The target is a MADF domain-containing protein from Neoptera.

Target sequence: MEWSNETVLQFLDFYEQESLIWKPWLSDHKNRNLVFDAWKRIEKNMGGKYSVTELKKKKDSLMASFRACNNKVKESTKSGAGTEDIHI

Starting minibinder sequence: MSEERRRALEAFRALLERLEDDPDGEEVLGAFEMLSIIAVLRVLEERRRRPPPPGDEEEEEALIIEALESMIRSSREFLREFERAEEERRRRS

Here is the predicted structure of the unmutated complex.
């Protein structure tokens, strides 16, 4: 299912607020129950429209897109022709 | 591509390369990448709500540079927090 840009930004705002999920230096980051609870809060805040599994898949898709864009920039900088392209 | 955009991109690449070279840094690299995505998307959403005049290439370039600078600021703040946490952890051992 294709997400609108507004839905993507809404998800990312909630994800950022749940720093336990993504700051590995927090002591509770390794607590699987607390991390799961954080994902369930995101699911609830999104209106229950997407499961935790679907939200994790979207995060992975965004990461893959960012890494692909970054690789293109790296290749362009090496060759001396620069085109920045960040796909969301 | 303007020289200002090129400089910002090179600064961001330098931060990324620092993390890619760190043998303990793979999970932190993932967090850094997500924070970078968030920073860029916030700038783009602001511009969608208040779009520049149509066909204004100078304003589009300024938006790209603003997004890059936001990403770099967030990344530097993230790295400072990470380094502080690492130093604190080592002092306890």

All structures and outcomes here are computed predictions, judged at the binding interface, rather than measurements.

## Mutant 1: Glu33Asp

Glu33Asp, in the binder's second helix, is predicted to weaken binding. In the starting design, Glu33 lies against the target's Met63, Phe66 and Arg67 and forms a salt bridge with that arginine. Aspartate keeps the negative charge but is one carbon shorter, so reach may matter as well as charge. The mutant cannot be placed confidently on the target, and Glu33 stays.

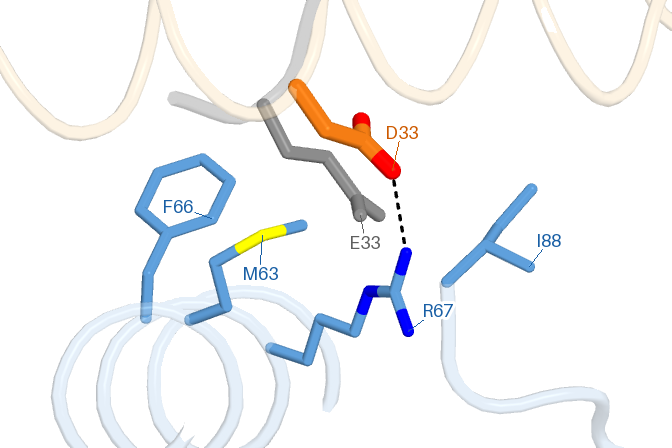
Glu33Asp near target Met63, Phe66 and Arg67, with the old side chain in gray, the new one in orange and target residues in blue. Dashes in these pictures mark polar contacts in a single prediction; the text counts only contacts that most of the models share.

## Mutant 2: Leu16Arg and Glu33Lys

With Leu16Arg and Glu33Lys, the binder comes out behind the starting design in the prediction. Its Leu16, in the first helix, only grazes target Asn70, while Glu33 pairs with target Arg67. Lysine would put a positive charge beside that arginine, a plausible source of repulsion. There is no reliable model of the new contacts, however, and either replacement could contribute.

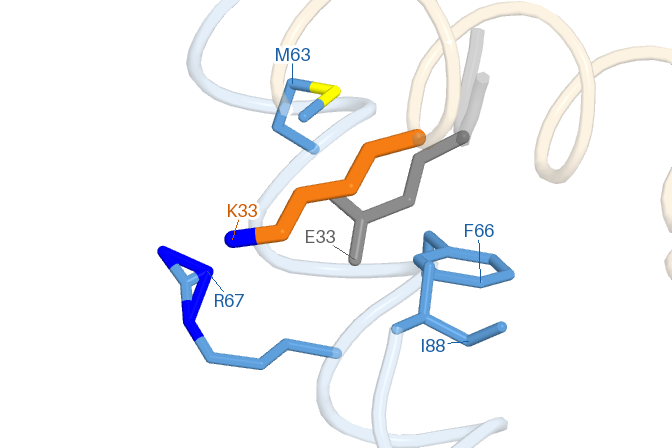
Glu33Lys beside the target's Met63, Phe66 and Arg67.

## Mutant 3: Glu27Lys, Glu33Tyr and Val40Ile

Together, Glu27Lys, Glu33Tyr and Val40Ile are expected to reduce affinity. All lie in the binder's second helix, where Glu27 touches target Pro24 and hydrogen-bonds to target His29, and Val40 meets target Ile86. Tyrosine cannot reproduce the salt bridge to target Arg67, which may be part of the cost, though the mutant's position is uncertain. The starting design remains the best so far.

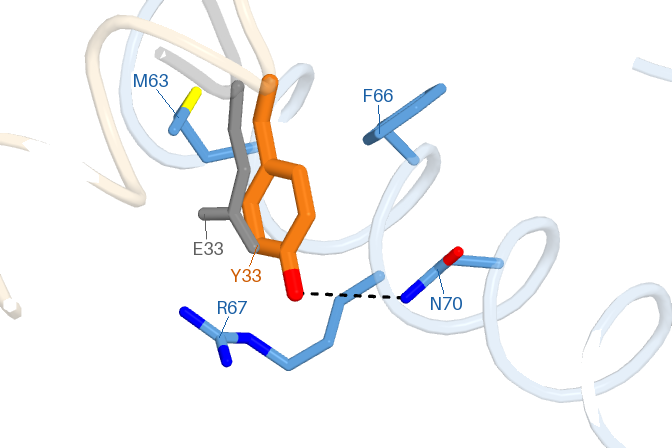
Glu33Tyr with target Met63, Phe66, Arg67 and Asn70.

## Mutant 4: Leu35Phe

The Leu35Phe mutant is expected to be a weaker binder. Leu35, in the binder's second helix, rests against the target's Trp22. Aromatic rings can pair well, but phenylalanine is bulkier and more rigid than leucine and may not fit this space. No dependable structure emerges to check that idea, and the replacement is dropped.

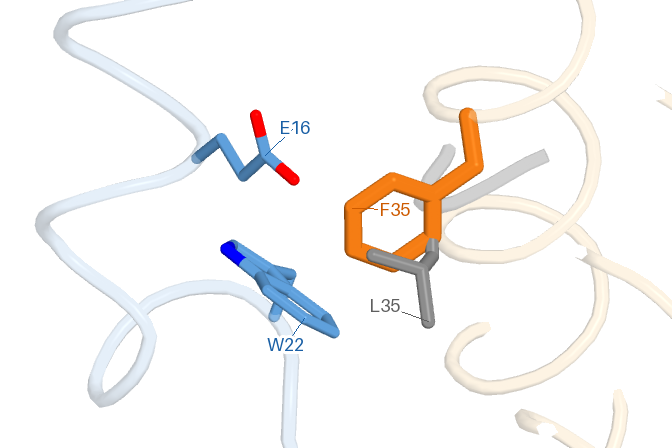
Leu35Phe next to target Glu16 and Trp22.

## Mutant 5: Arg13Phe

Arg13Phe, in the binder's first helix, is predicted to strengthen binding greatly. The arginine makes only glancing contact with target Val73 and Lys74, whereas phenylalanine settles against both and against target Asn70. Its ring probably suits the nonpolar surface offered by the valine and the lysine's carbon chain. Removing a positive charge from beside that lysine may also help. This becomes the best design so far.

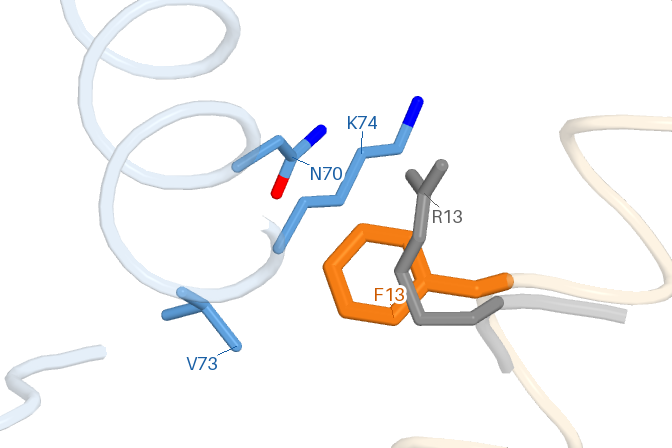
Arg13Phe with the target's Asn70, Val73 and Lys74.

## Mutant 6: Leu16Tyr and Ile38Val

Adding Leu16Tyr and Ile38Val puts the mutant far behind the best design so far in the prediction. Binder Leu16 only brushes target Asn70 and Lys74, but Ile38, in the second helix, sits against target Leu12 and Glu16. Valine has one carbon fewer and could loosen that packing. The modelled complex is too uncertain to show this, and neither replacement is kept.

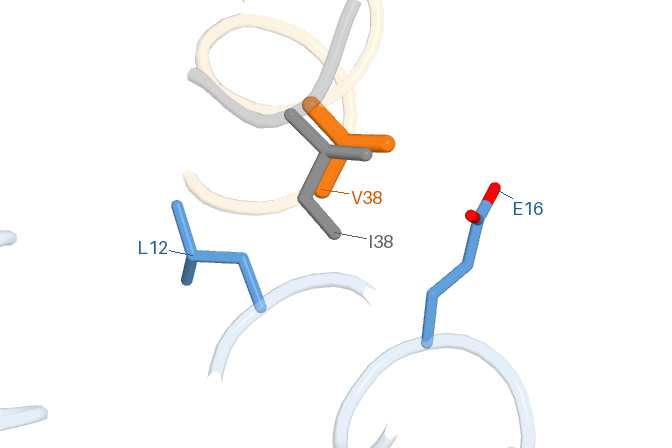
Ile38Val beside target Leu12 and Glu16.

## Mutant 7: Glu20Ala, Glu27Leu and Val40Ile

The combination of Glu20Ala, Glu27Leu and Val40Ile is far inferior by the score. Beforehand, binder Glu20 forms a salt bridge from the first helix to target Lys74, binder Glu27 hydrogen-bonds to target His29, and binder Val40 touches target Ile88. Alanine and leucine side chains cannot make those polar interactions. With no trustworthy placement for the mutant, the cause remains open, and the set is discarded.

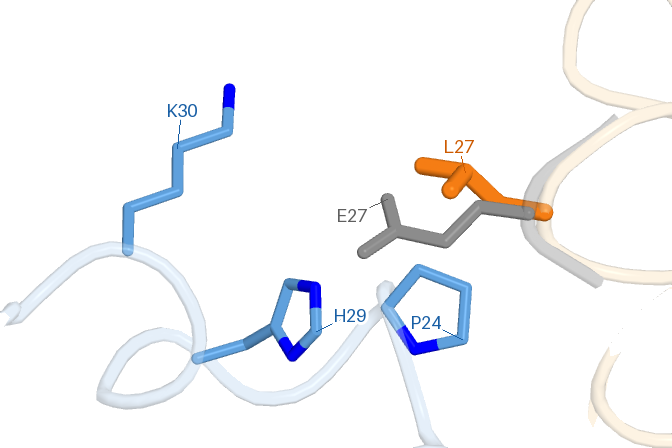
Glu27Leu near target Pro24, His29 and Lys30.

## Mutant 8: Leu16Tyr, Leu35Met and Leu44Gln

Leu16Tyr, Leu35Met and Leu44Gln together are expected to enhance affinity. Binder Met35 keeps the contact with target Trp22 and also reaches target Tyr15, perhaps because a flexible chain fits where phenylalanine's ring would not. In the same helix, Leu44 has no steady partner, but Gln44 hydrogen-bonds to the backbone of target Ile86. Binder Tyr16 only skims target Phe66, Arg67 and Asn70, and binder Val28 loses its packing against target Pro24.

All three replacements carry forward, though none can be credited alone. Since Leu16Tyr is tolerated here, Ile38Val looks the likelier problem in mutant 6.

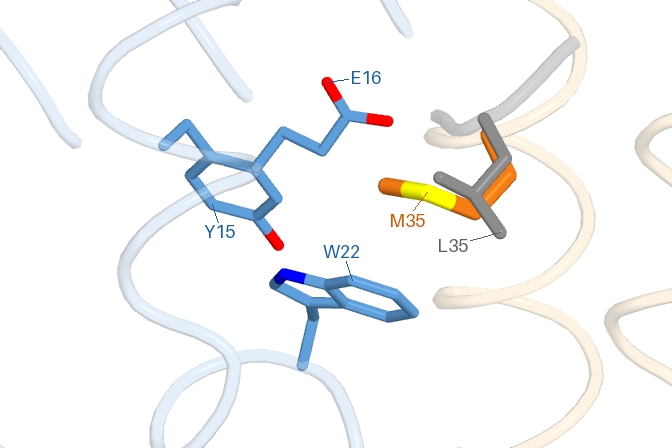
Leu35Met with target Tyr15, Glu16 and Trp22.

## Mutant 9: Met1Pro

Met1Pro leaves predicted binding about the same. Neither residue, in the loop at the start of the binder, has a steady contact with the target. Binder Glu33 picks up contact with target Met63 without apparent benefit, and Met1 is retained.

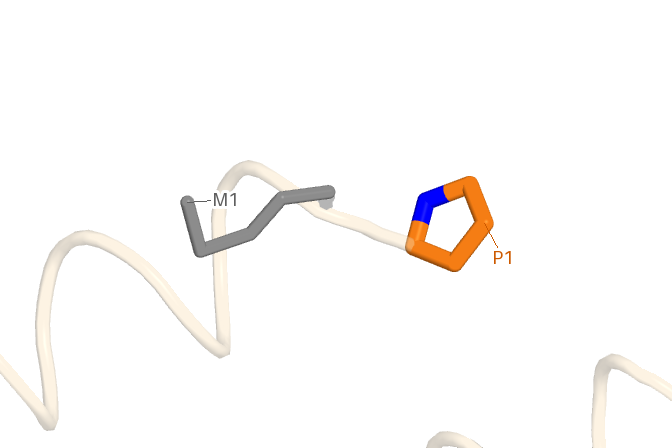
Met1Pro, with the old binder laid onto the new pose and no target residue close enough to draw.

## Mutant 10: Val28Ala and Glu33Ala

A mutant carrying Val28Ala and Glu33Ala is expected to be a much weaker binder. In the best design so far, Val28 has only a light touch on target Pro24, while Glu33 lies against target Phe66 and forms its salt bridge with target Arg67. Losing the glutamate seems the more likely cause, given the earlier results at that position. The prediction settles on no clear complex, and both replacements are set aside.

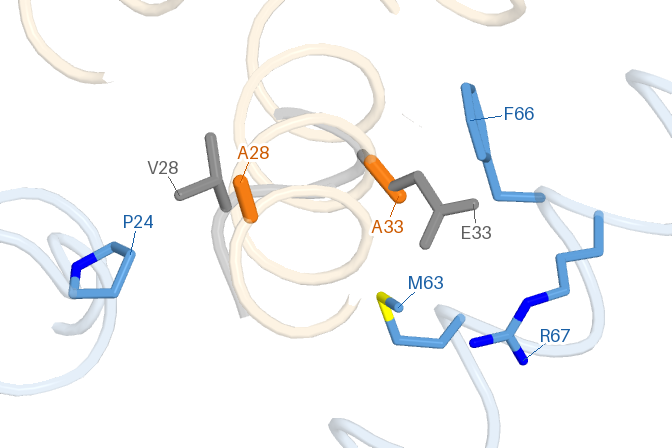
Glu33Ala and Val28Ala with target Pro24, Met63, Phe66 and Arg67.

## Mutant 11: Glu45Arg and Phe82Leu

Glu45Arg with Phe82Leu is predicted to weaken binding sharply. In the binder's second helix, Arg45 keeps the glutamate's contact with target Leu9 and adds a salt bridge to target Asp13. In the third helix, Phe82 rests on target Trp25, but Leu82 has no steady contact.

Elsewhere, binder Glu27 and Leu41 gain packing, while binder Met35, Met71 and Phe78 lose contact with target Tyr15, Phe66 and Trp22, respectively. The losses around the target's aromatic rings seem to outweigh the new salt bridge, and the pair is not kept.

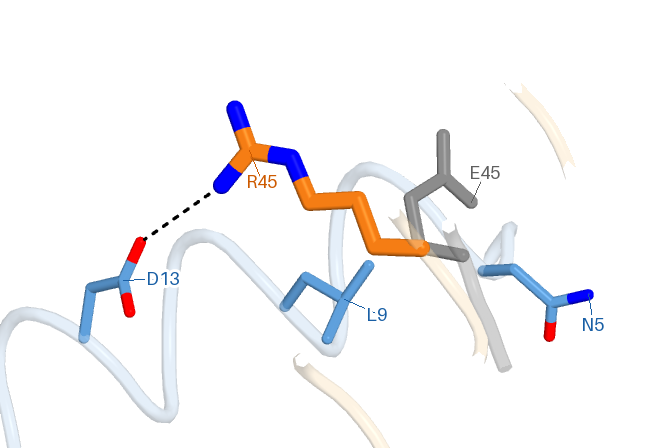
Glu45Arg near target Asn5, Leu9 and Asp13.

## Mutant 12: Leu9Ile

Leu9Ile comes out about level with the best design so far in the prediction. From the binder's first helix, either side chain rests against target Val73, as is reasonable for nonpolar residues of equal size. Binder Glu33 again gains contact with target Met63, but the replacement is not adopted.

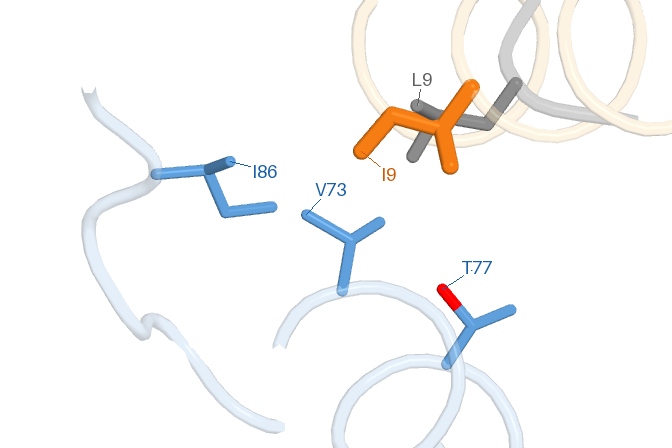
Leu9Ile with target Val73, Thr77 and Ile86.

## Mutant 13: Glu20Asn, Met34Ala and Met71Arg

Glu20Asn, Met34Ala and Met71Arg are expected to reduce affinity greatly. Binder Glu20 now hardly reaches target Lys74, but the methionines are well engaged: Met34, in the second helix, with target Tyr15, Lys59 and Met63, and Met71, in the third, with target Phe66. Alanine could leave a cavity, and arginine would bring a charge to a nonpolar contact. These are inferences, since the mutant has no reliable bound structure. None is carried forward.

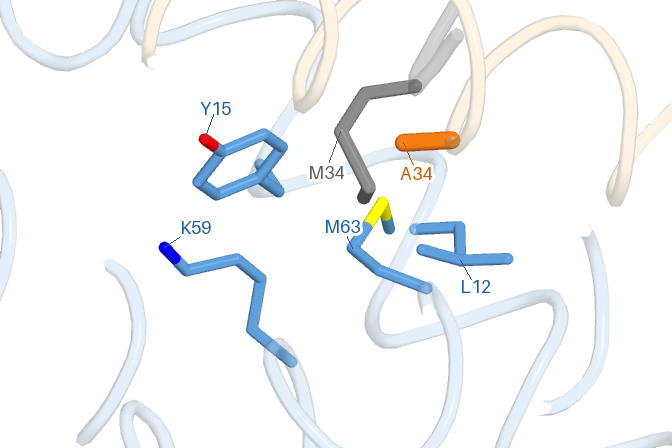
Met34Ala among target Leu12, Tyr15, Lys59 and Met63.

## Mutant 14: Glu27Tyr and Arg89Met

With Glu27Tyr and Arg89Met, the design is superior by the score. Binder Tyr27 gives up the glutamate's hydrogen bond to target His29 and only grazes target Pro24, while neighboring Val28 gains packing against target Pro24 and Trp25. Position 89, in the binder's third helix, has no steady target contact before or after.

The replaced residues' own contacts do not explain the gain, though a closer fit at binder Val28 might. Both replacements join the best design so far.

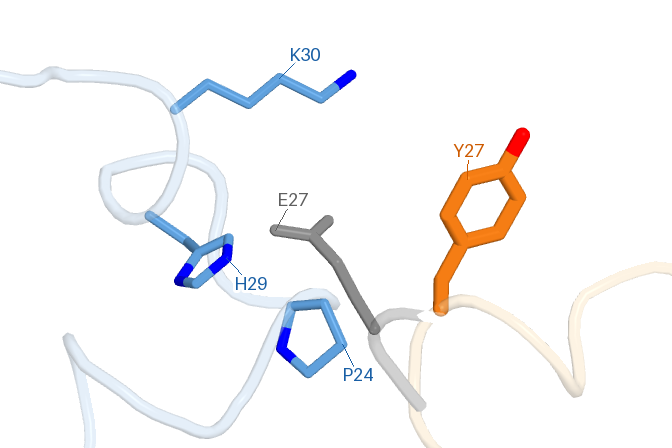
Glu27Tyr near target Pro24, His29 and Lys30.

## Mutant 15: Leu9Ile, Ala31Gly and Phe32Leu

The mutant with Leu9Ile, Ala31Gly and Phe32Leu comes out ahead in the prediction. Binder Ile9 keeps the contact with target Val73. In the second helix, Gly31 only brushes target Trp22 where alanine packs against it, and neither Phe32 nor Leu32 has a steady target partner. Binder Gln44 loses its hydrogen bond to target Ile86.

These contacts offer no clear reason for the improvement. Leu9Ile alone is neutral in an earlier background, which hints at the other replacements or the combination. All three are kept.

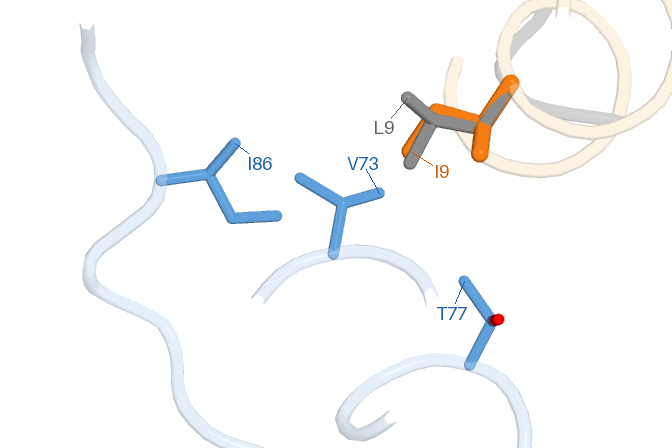
Leu9Ile beside the target's Val73, Thr77 and Ile86.

## Mutant 16: Phe12Asn, Leu41Trp and Met71Trp

Phe12Asn, Leu41Trp and Met71Trp are predicted to weaken binding. Binder Leu41 only skims target Val8, Leu9, Leu12 and Leu62, whereas Trp41 presses against all of them and target Asn5. Binder Trp71 maintains contact with target Phe66, but Asn12, in the first helix, loses phenylalanine's contact with that ring.

Other contacts appear, including a salt bridge from binder Glu17 to target Lys74, while binder Val28 leaves target Trp25. Losing the aromatic pairing may cost more than the additions return, and the best design so far is unchanged.

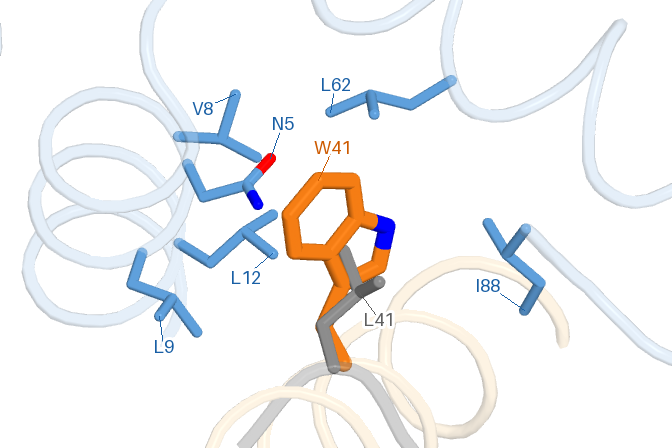
Leu41Trp with target Asn5, Val8, Leu9, Leu12 and Leu62.

## Mutant 17: Ser36Leu, Glu59Ala and Phe78Tyr

Ser36Leu, Glu59Ala and Phe78Tyr make the design far inferior by the score. Binder Leu36 touches target Phe66 as serine does, and binder position 59 has no steady target contact either way. Binder Tyr78 keeps the packing against target Trp22 and Trp25 and adds a hydrogen bond to the former's backbone.

Yet binder Ile9, Phe12 and Val28 lose contact with target Val73, Phe66 and Pro24, respectively. The larger leucine or the added hydroxyl may shift the binder and loosen these contacts. None of the replacements is kept.

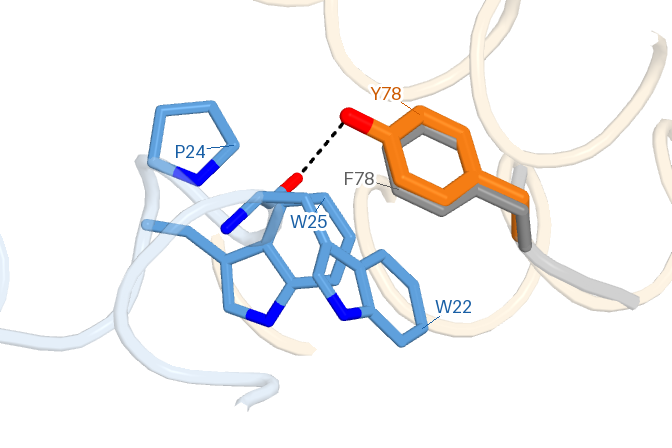
Phe78Tyr beside target Trp22, Pro24 and Trp25.

## What this target wants from a binder

The best design overall is mutant 15: MSEERRRAIEAFFALYERLEDDPDGEYVLGGLEMMSIIAVLRVQEERRRRPPPPGDEEEEEALIIEALESMIRSSREFLREFERAEEEMRRRS

It carries Leu9Ile, Arg13Phe, Leu16Tyr, Glu27Tyr, Ala31Gly, Phe32Leu, Leu35Met, Leu44Gln and Arg89Met. Its interface is confidently modelled, and it is expected to be a much stronger binder than the starting design.

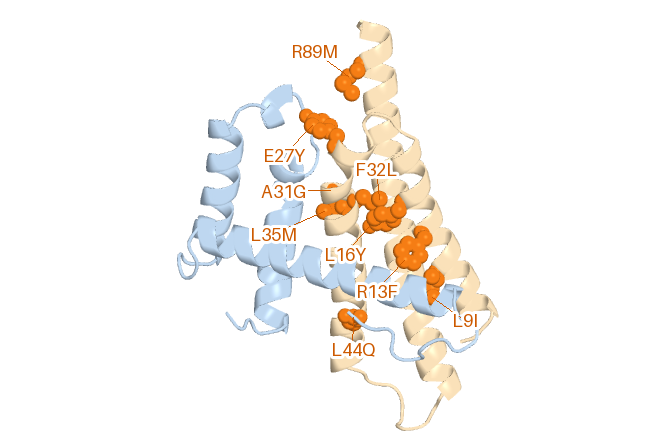
The whole final complex, with the target in pale blue, the binder in pale orange and side chains that differ from the start as orange spheres.

The predictions favor well-fitted nonpolar side chains across the binder's three helices. The clearest case is Phe13, whose ring covers target Asn70, Val73 and Lys74. Combined replacements also support keeping binder Phe12 and Met71 against target Phe66, binder Met34 against target Tyr15, Lys59 and Met63, and binder Ile38 against target Leu12. Around target Trp22 and Trp25, the favored design has a flexible Met35 and aromatic Phe78 and Phe82.

Among the binder's charged residues, the predictions favor Glu33 opposite target Arg67, since every mutant that changes it falls behind. Binder Arg42 also pairs with target Asp13 and Glu16, and binder Glu81 with target Lys23, although neither position is tested.

The predictions disfavor shortening binder Glu33 or placing phenylalanine at binder position 35. Less directly, they argue against trimming the binder's nonpolar anchors or enlarging its Ser36 and Phe78 together. An added salt bridge, hydrogen bond or large ring does not ensure stronger predicted binding when existing packing is lost along the way.